The target was a RelE/ParE family toxin from a type II toxin-antitoxin system of Dyadobacter.

Target sequence: MALYNILLLKTAEIELNESYEWYEKQKVGLGNNFIGAISSCLSSIAGNPYKYSKRYGYELRFAPVLVFPFIIAYRAIKDDRVIHIVSIFHTSRNPKKFFS

The binder was an antibody Fv, starting from: VH: QVQLQQPGAELVKPGASVKLSCKASGYTFTKSFMHWVKQRPGRGLEWIGRIDPYDGYTKYNEKFKSKATLTVDKPSSTAYMQLSSLTSEDSAVYYCARGAFGGLYYLGYWGQGTTVTVSS VL: QAVVTQESALTTSPGETVTLTCRSSTGDDEDVYTDNWVQEKPDHLFTGLIGGFGNHMPGVPARFSGSLIGNKAALTITGAQTEDEAIYFCALQLSPHWVFGGGTKLTVL

Computed backbone of the complex, before any changes:
């Protein structure tokens, strides 16, 4: 199966780091469990980049993270074999902000 | 254990071509990108390009597009880089590096490098 | 063209905490940025340490951590050891290119 490279945009990397720190403050090791769930979701996206339909008429796709209340917003760029991770955000946040 | 085996040195003449090899073992060859990197003293590291061993799909640093050609041989789990029209600027150490799973650890394992010396 | 900037050299002592930084010249919000750190030890021995989102390669000691401090990537070694003396490169993904910093020589005395 063709390989796709995962690239985090700056916003997604900041969000991931902040969420890791928050979970680790709640309980030692919980941040690592969170990173594991994110990594599993990213691996699933890389293995089937088009599994989730584009939403709201834009180029973004949204993958739910197992166990943790987070969603990964991403774009698949077929010609470059690259997936841009646009945001890693808590499910309580409104995804409409990505389409303004 | 993951290993990337490269020959230690190549001595070549200006204007010639050289084909550098990188034999992979200890993992499924087609499940990771293979990257190539150039190192010159005082010049740091330069990314040359990558190849998907599954289908041969390549991406190159624009600087190297006319210099380097990346290929693979799946049966032998070997990646190749051909450097053409060699000049003294091509004298360097060249590494292959395995891309991480899903892009997460993209340069996790490195070969020991091949030193290419272009000399008349 | 993006330039990745790192300290040229840092000196620390065993047991100290040291932080290496990595910054792109562009600073754009749409820059693709992956916090990747690679260690070079003598005789061209390269080992990946940190991948995207701070993940360790297998076998990387827990004292190594990747983070963001402001708009810079950072590699922190908490409780440095003499074996950590090496050159550390950060790598930034700018689709379709990868750009390496110039490397930081860490001395542990």
């Amino acid at each position: 199966m063709a390989l796709y490279n995962i690239l985090l945009l700056k916003t997604a990397e900041i969000e991931l780091n902040e969420s890791y720190e928050w979970y680790e403050k709640q309980k030692v090791g919980l941040g690592n469990n969170f990173i594991g769930a994110i990594s599993s979701c990213l691996s699933s996206i890389a293995g089937n980049p088009y599994k989730y339909s584009k939403r709201y008429g834009y180029e973004l796709r949204f993958a739910p993270v197992l166990v943790f209340p987070f969603i990964i917003a991403y774009r698949a760029i077929k010609d470059d074999r690259v997936i841009h991770i646009v945001s890693i955000f808590h499910t309580s946040r409104n995804p409409k902000k990505f389409f303004s | 254990q993951v290993q990337l085996q490269q020959p230690g040195a190549e001595l070549v003449k200006p204007g010639a071509s050289v084909k550098l090899s990188c034999k992979a073992s200890g993992y499924t060859f087609t499940k990771s990108f293979m990257h190539w990197v150039k190192q010159r003293p005082g010049r740091g590291l330069e990314w040359i390009g990558r190849i998907d061993p599954y289908d041969g799909y390549t991406k190159y640093n624009e600087k190297f597009k006319s210099k380097a050609t990346l290929t693979v041989d799946k049966p032998s789990s070997t990646a190749y880089m051909q450097l053409s029209s060699l000049t003294s600027e091509d004298s360097a150490v060249y590494y292959c590096a395995r891309g991480a799973f899903g892009g997460l650890y993209y340069l996790g394992y490195w070969g020991q490098g091949t030193t290419v010396t272009v000399s008349s | 063209q993006a330039v990745v900037t790192q300290e040229s050299a840092l000196t620390t002592s065993p047991g100290e905490t040291v932080t290496l930084t990595c910054r792109s010249s562009t600073g754009d919000d749409e820059d693709v940025y992956t916090d990747n750190w690679v260690q070079e030890k003598p005789d061209h021995l390269f080992t990946g340490l940190i991948g995207g989102f701070g993940n360790h390669m297998p076998g990387v000691p827990a004292r190594f951590s990747g983070s963001l401090i402001g708009n810079k990537a950072a590699l922190t070694i908490t409780g440095a050891q003499t074996e950590d003396e090496a050159i550390y490169f950060c790598a930034l993904q700018l689709s379709p290119h990868w750009v390496f910093g110039g490397g930081t020589k860490l001395t542990v005395l």

The site covered the toxin's N-terminal stretch (M1 to L9), helical faces around L16 and I35 to L42, and a charged region from R75 to H84. Binder residues are marked HC (heavy chain) or LC (light chain), target residues carry no chain label, and numbering runs sequentially along each chain. All structures, and all verdicts on binding, came from computation rather than measurement. Each step edited the parent, meaning the best design so far.

## Step 1: LC V32G/P96A

For this binder, LC V32G/P96A was predicted to help binding, and it became the parent. The starting design could not be placed reliably on the toxin, but this one could. LC G32, in CDR-L1, only grazed L7 and L8, and LC A96, in CDR-L3, made no lasting contact. Both edits may have let their loops settle differently, though neither was tested alone.

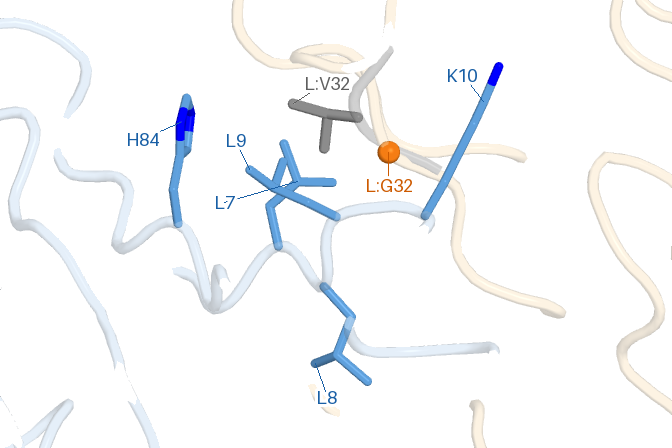
LC V32G near L7, L8 and L9, with the old side chain in gray, the new in orange and target residues in blue. Only one of the repeated predictions is pictured each time, with dashes for its possible hydrogen bonds; the discussion ignores those that don't recur across predictions.

## Step 2: HC F33Y

HC F33Y made predicted binding weaker. HC F33, in CDR-H1, had nestled against L3, Y4 and N5, and with tyrosine the pose became uncertain. The only addition was a hydroxyl, so this spot probably lacked room or a polar partner for it.

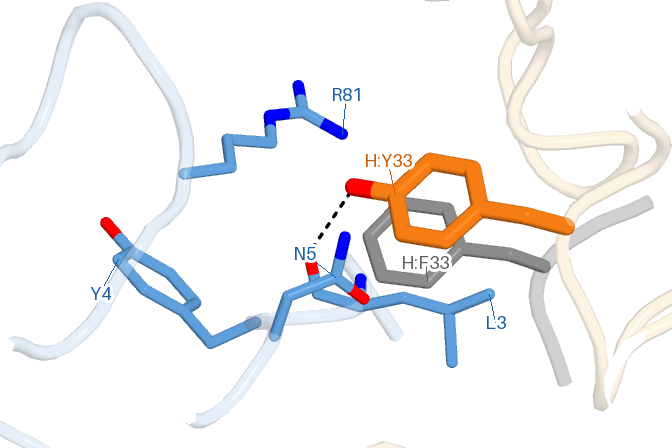
HC F33Y beside L3, Y4, N5 and R81.

## Step 3: HC D55R and LC D29G

Swapped into the parent, HC D55R and LC D29G severely impaired modelled binding, leaving no dependable pose. HC D55, in CDR-H2, had formed a salt bridge with R81, while LC D29 had no regular partner. Setting arginine against arginine was the likelier problem, although the edits were not separated.

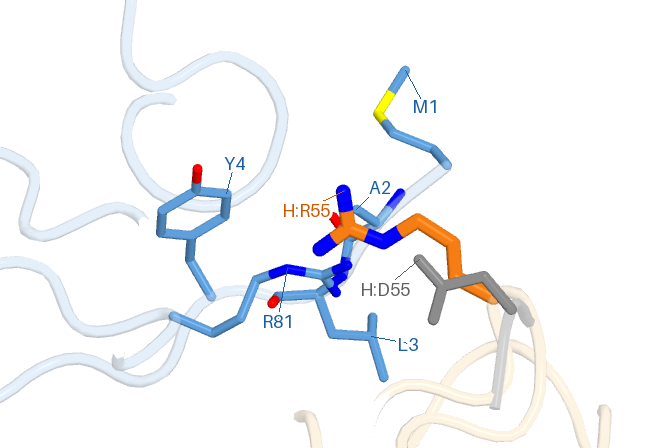
HC D55R with R81 and the target's M1 to Y4.

## Step 4: HC D52R/K59A

The HC D52R/K59A change hurt predicted binding badly, and the Fv could no longer be placed. HC D52 had lain against L3, hydrogen-bonded to its backbone and paired with R81. HC K59 had formed a salt bridge with D80. Reversing one charge and deleting the other presumably spoiled CDR-H2's electrostatic match.

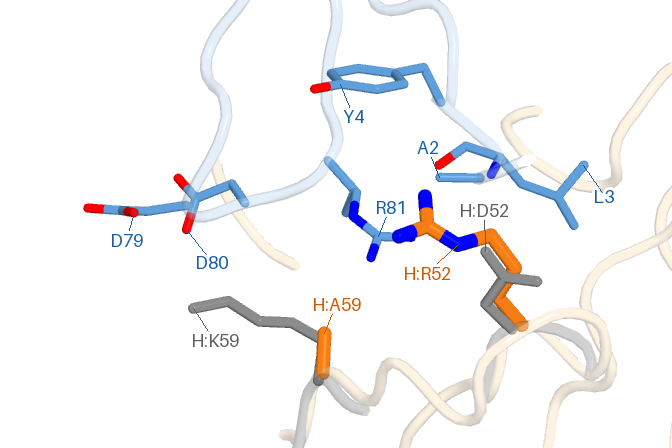
HC D52R/K59A near L3, D80 and R81.

## Step 5: LC E30D

LC E30D came out about neutral in the predictions, so the parent stayed. The glutamate had brushed L9 and H84, and the shorter aspartate brushed K10 instead. Elsewhere, HC Y106 gained packing on N5 and a hydrogen bond to the I6 backbone, but HC K59 lost its packing on D80 and LC D35 approached the like-charged E13. These shifts may have cancelled out.

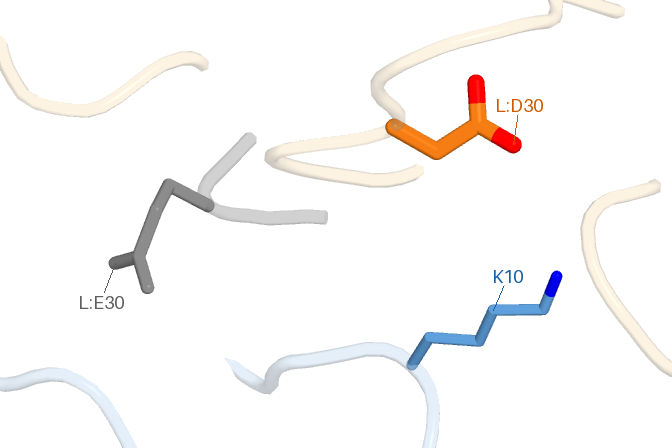
LC E30D beside K10.

## Step 6: HC P53D and LC F53A

For this binder, HC P53D with LC F53A was expected to hinder binding, and the pose turned doubtful. HC P53 had only skimmed L3, but LC F53, in CDR-L2, had rested on L8, L16 and L42. Alanine would leave those leucines uncovered, though losing the rigid proline could also have mattered.

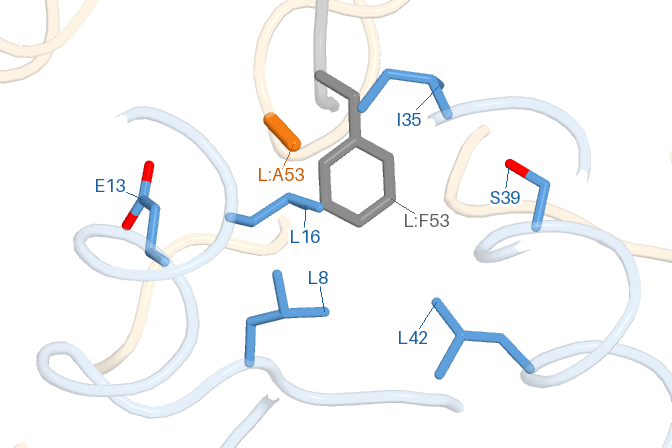
LC F53A facing L8, L16 and L42.

## Step 7: HC F33V/D52Y

HC F33V/D52Y made computed binding much weaker, with no reliable pose. Valine offered less surface than HC F33 had to L3, Y4 and N5, and tyrosine lacked the charge HC D52 had presented to R81. Either loss could have been responsible.

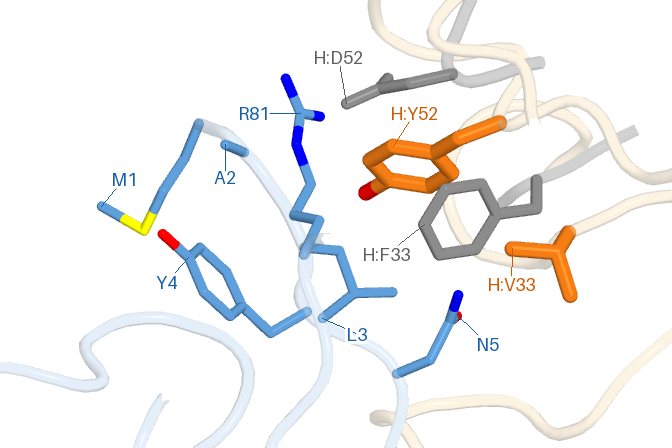
HC F33V/D52Y around L3, Y4, N5 and R81.

## Step 8: HC F33K/Y57P

Introduced into the parent, HC F33K/Y57P greatly impaired predicted binding and unsettled the pose. Lysine replaced the ring that had covered L3 to N5 with a flexible, charged chain. HC Y57 had leaned on R81 and hydrogen-bonded to the D79 backbone, roles that proline seemed ill-equipped to fill.

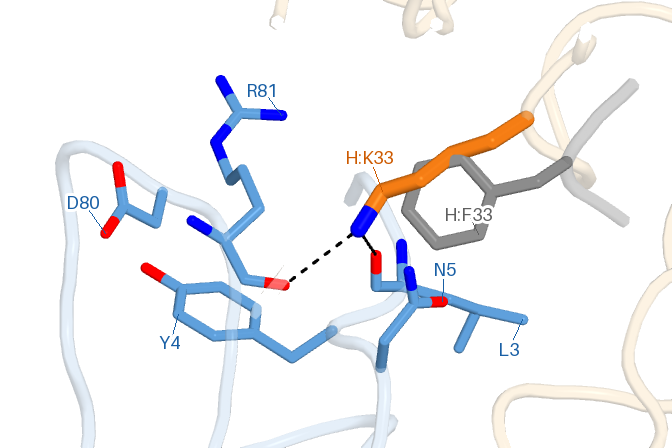
HC F33K near L3, Y4, N5 and R81.

## Step 9: HC K31Y/Y57E

The HC K31Y/Y57E change hurt modelled binding heavily, and no clear pose emerged. HC K31 had made only glancing contact with L3. Glutamate at HC 57 might have paired with R81, but it gave up the ring and brought negative charge near D79 and D80. That was a plausible cause, though not an isolated one.

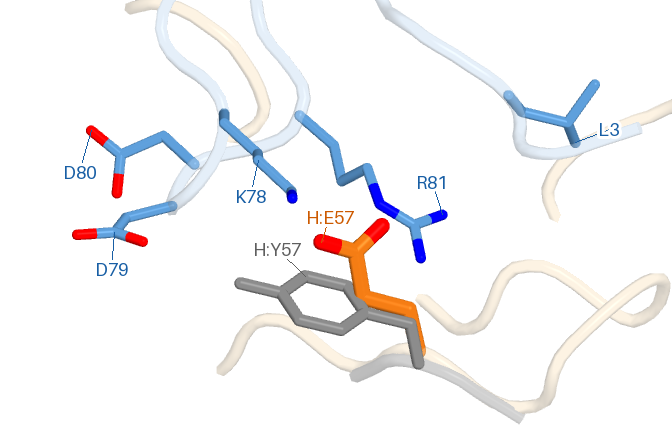
HC Y57E beside D79, D80 and R81.

## Step 10: HC F33N and LC Q93L

HC F33N with LC Q93L was a large predicted setback, with the Fv's position left unresolved. LC Q93 had lightly touched N5, I6 and L7. Small, polar asparagine probably could not reproduce the broad packing of HC F33 on L3 to N5, but the leucine's share remained unknown.

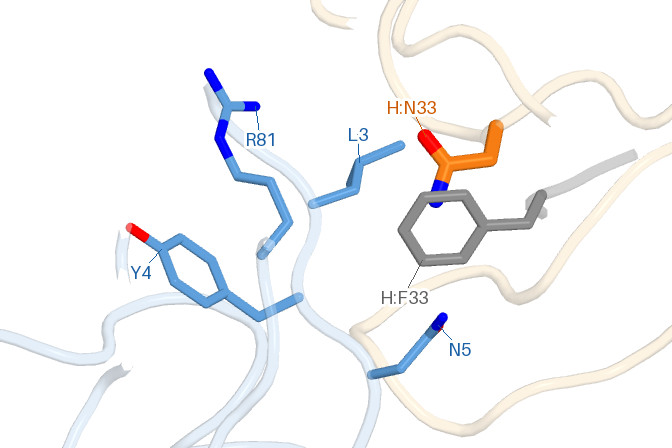
HC F33N next to L3, Y4 and N5.

## Step 11: HC G99D

For this binder, HC G99D helped predicted binding and was carried forward. The CDR-H3 glycine had made no consistent contact, whereas aspartate hydrogen-bonded to N5, whose amide is a natural donor for a carboxylate. HC R50 also gained a hydrogen bond to N5, and LC S95 one to D80, suggesting a better-organized polar network.

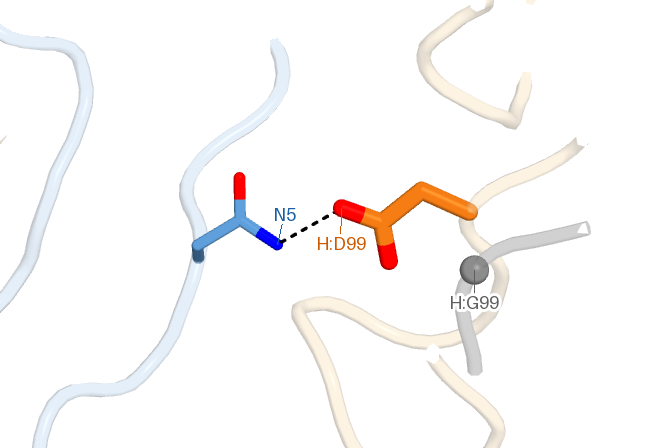
HC G99D beside N5.

## Step 12: HC G103L/L104T

HC G103L/L104T made modelled binding stronger and gave the next parent. HC G103 had just grazed N5, while leucine packed against S39 and L42. HC 104 traded a faint contact with S43 for one with L8. LC E30 also gained a salt bridge with R75, and LC Y33 settled on K10. Covering the helix with a hydrophobic side chain probably contributed, but the gain belonged to the pair.

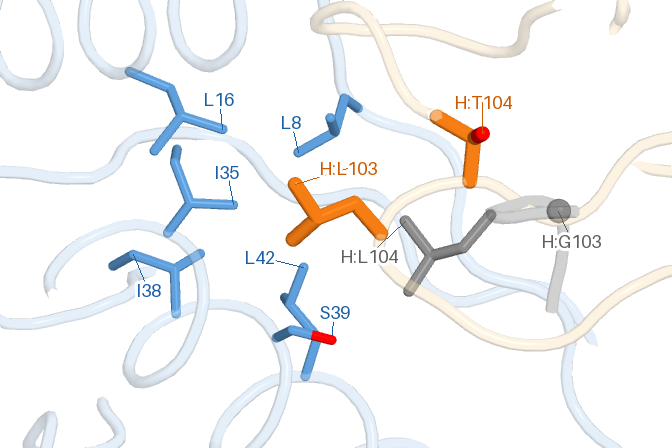
HC G103L/L104T among L8, I35, S39 and L42.

## Step 13: HC D55M and LC F53V

Placed in the parent, HC D55M and LC F53V sharply impaired computed binding, and the pose was no longer trustworthy. Neutral methionine could not keep the salt bridge to R81, and valine had less reach than the phenylalanine that had lain on L16. Both losses may have counted.

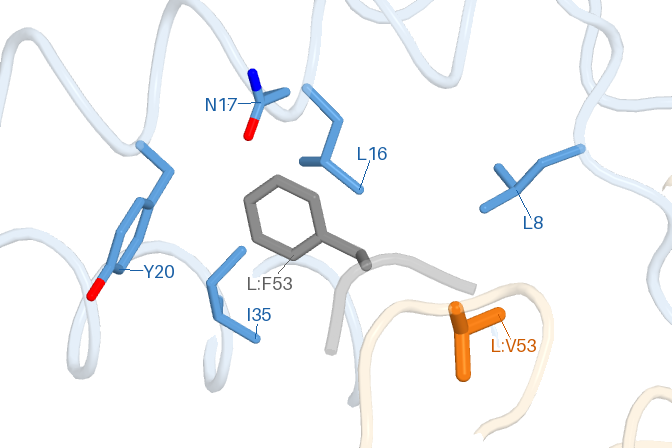
LC F53V near L8, L16 and I35.

## Step 14: HC F33V/Y54I

The HC F33V/Y54I change was very damaging to predicted binding, with no settled pose. HC F33 had covered L3 to N5, and HC Y54 had rested on M1. Branched aliphatic side chains apparently could not stand in for this pair of flat rings.

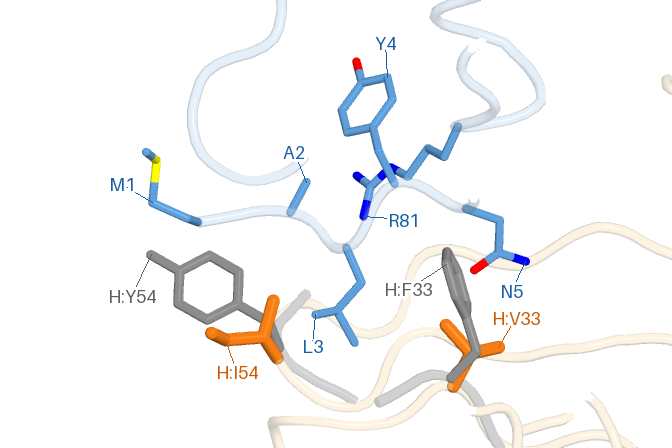
HC F33V/Y54I along M1 to N5.

## Step 15: LC T34S

LC T34S was a predicted improvement and joined the parent. Neither threonine nor serine at this CDR-L1 position held a lasting contact with the target, so the contacts did not explain the gain.

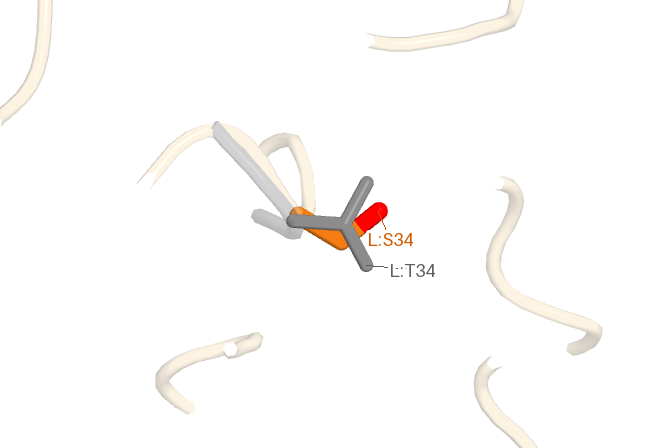
LC T34S, with no target residue close enough to draw.

## Step 16: HC Y54I

For this binder, HC Y54I hindered modelled binding. Tyrosine had packed on M1, while isoleucine reached M1, A2 and L3, and HC P53 closed onto L3. However, HC T104 lost its packing on L8, so a closer local fit may have come at a cost elsewhere. The milder drop than in step 14 hinted that HC F33V had added to the damage there, although the parents differed.

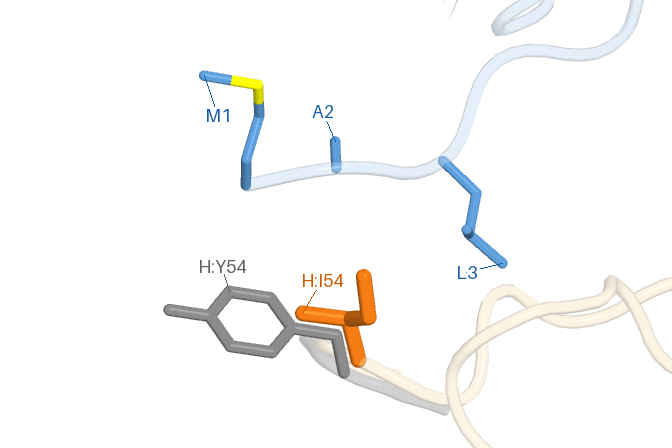
HC Y54I beside M1, A2 and L3.

## Step 17: HC Y54L

HC Y54L made predicted binding far weaker. Leucine still packed on M1, but HC T104 again lost L8. Tyrosine may have helped seat the whole Fv in a way neither aliphatic residue could. The contacts did not fully account for the size of the drop.

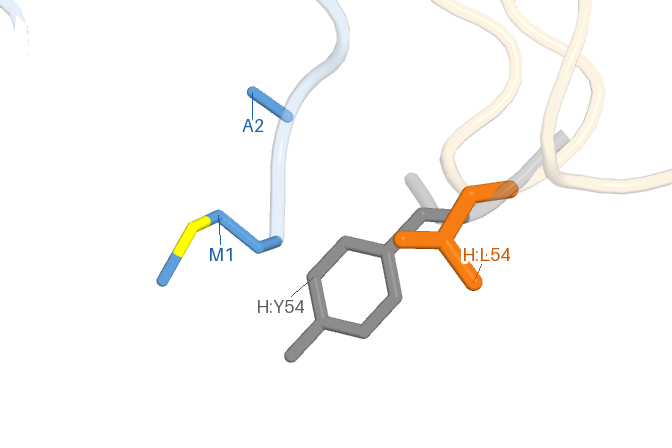
HC Y54L near M1 and A2.

## The resulting design

The best design was the one from step 15, carrying HC G99D/G103L/L104T and LC V32G/T34S/P96A. It had a confidently modelled interface and was predicted to bind far better than the start.

Final sequence: VH: QVQLQQPGAELVKPGASVKLSCKASGYTFTKSFMHWVKQRPGRGLEWIGRIDPYDGYTKYNEKFKSKATLTVDKPSSTAYMQLSSLTSEDSAVYYCARDAFGLTYYLGYWGQGTTVTVSS VL: QAVVTQESALTTSPGETVTLTCRSSTGDDEDGYSDNWVQEKPDHLFTGLIGGFGNHMPGVPARFSGSLIGNKAALTITGAQTEDEAIYFCALQLSAHWVFGGGTKLTVL

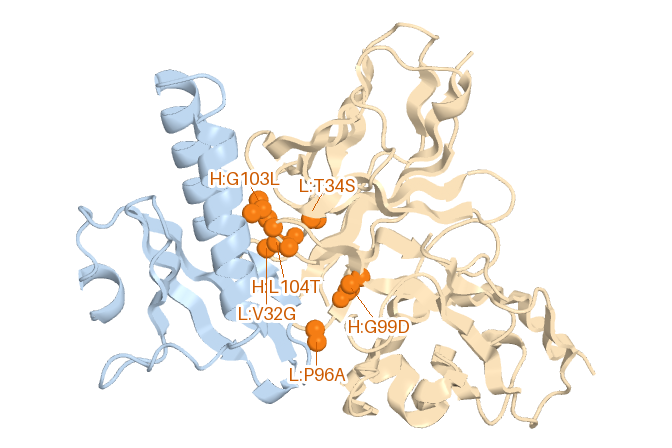
The final complex, with the target in pale blue, the binder in pale orange and side chains that differ from the start as orange spheres.

## What this target wants

The predictions favored aromatic rings against the toxin's N-terminus: phenylalanine at HC 33 over L3 to N5, and tyrosine at HC 54 on M1. Single edits supported both, with even an added hydroxyl at HC 33 disfavored. They also favored aspartate at HC 99 to hydrogen-bond with N5.

Around D79 to R81, the favored design offered complementary chemistry: acidic HC D52 and HC D55 for R81, basic HC K59 for D80, and HC Y57 to pack and reach the D79 backbone. On the helices it used large hydrophobic side chains, with HC L103 against I35, S39 and L42, and LC F53 against L16, N17 and I35. The evidence for these positions came from paired edits, so their individual worth was less certain. Smaller residues at LC 32 and LC 34 also featured, for reasons that remained unclear.

The predictions argued against shrinking the contact rings, or reversing or removing the charges facing D80 and R81. They also cautioned against judging an edit only by the local contacts it added.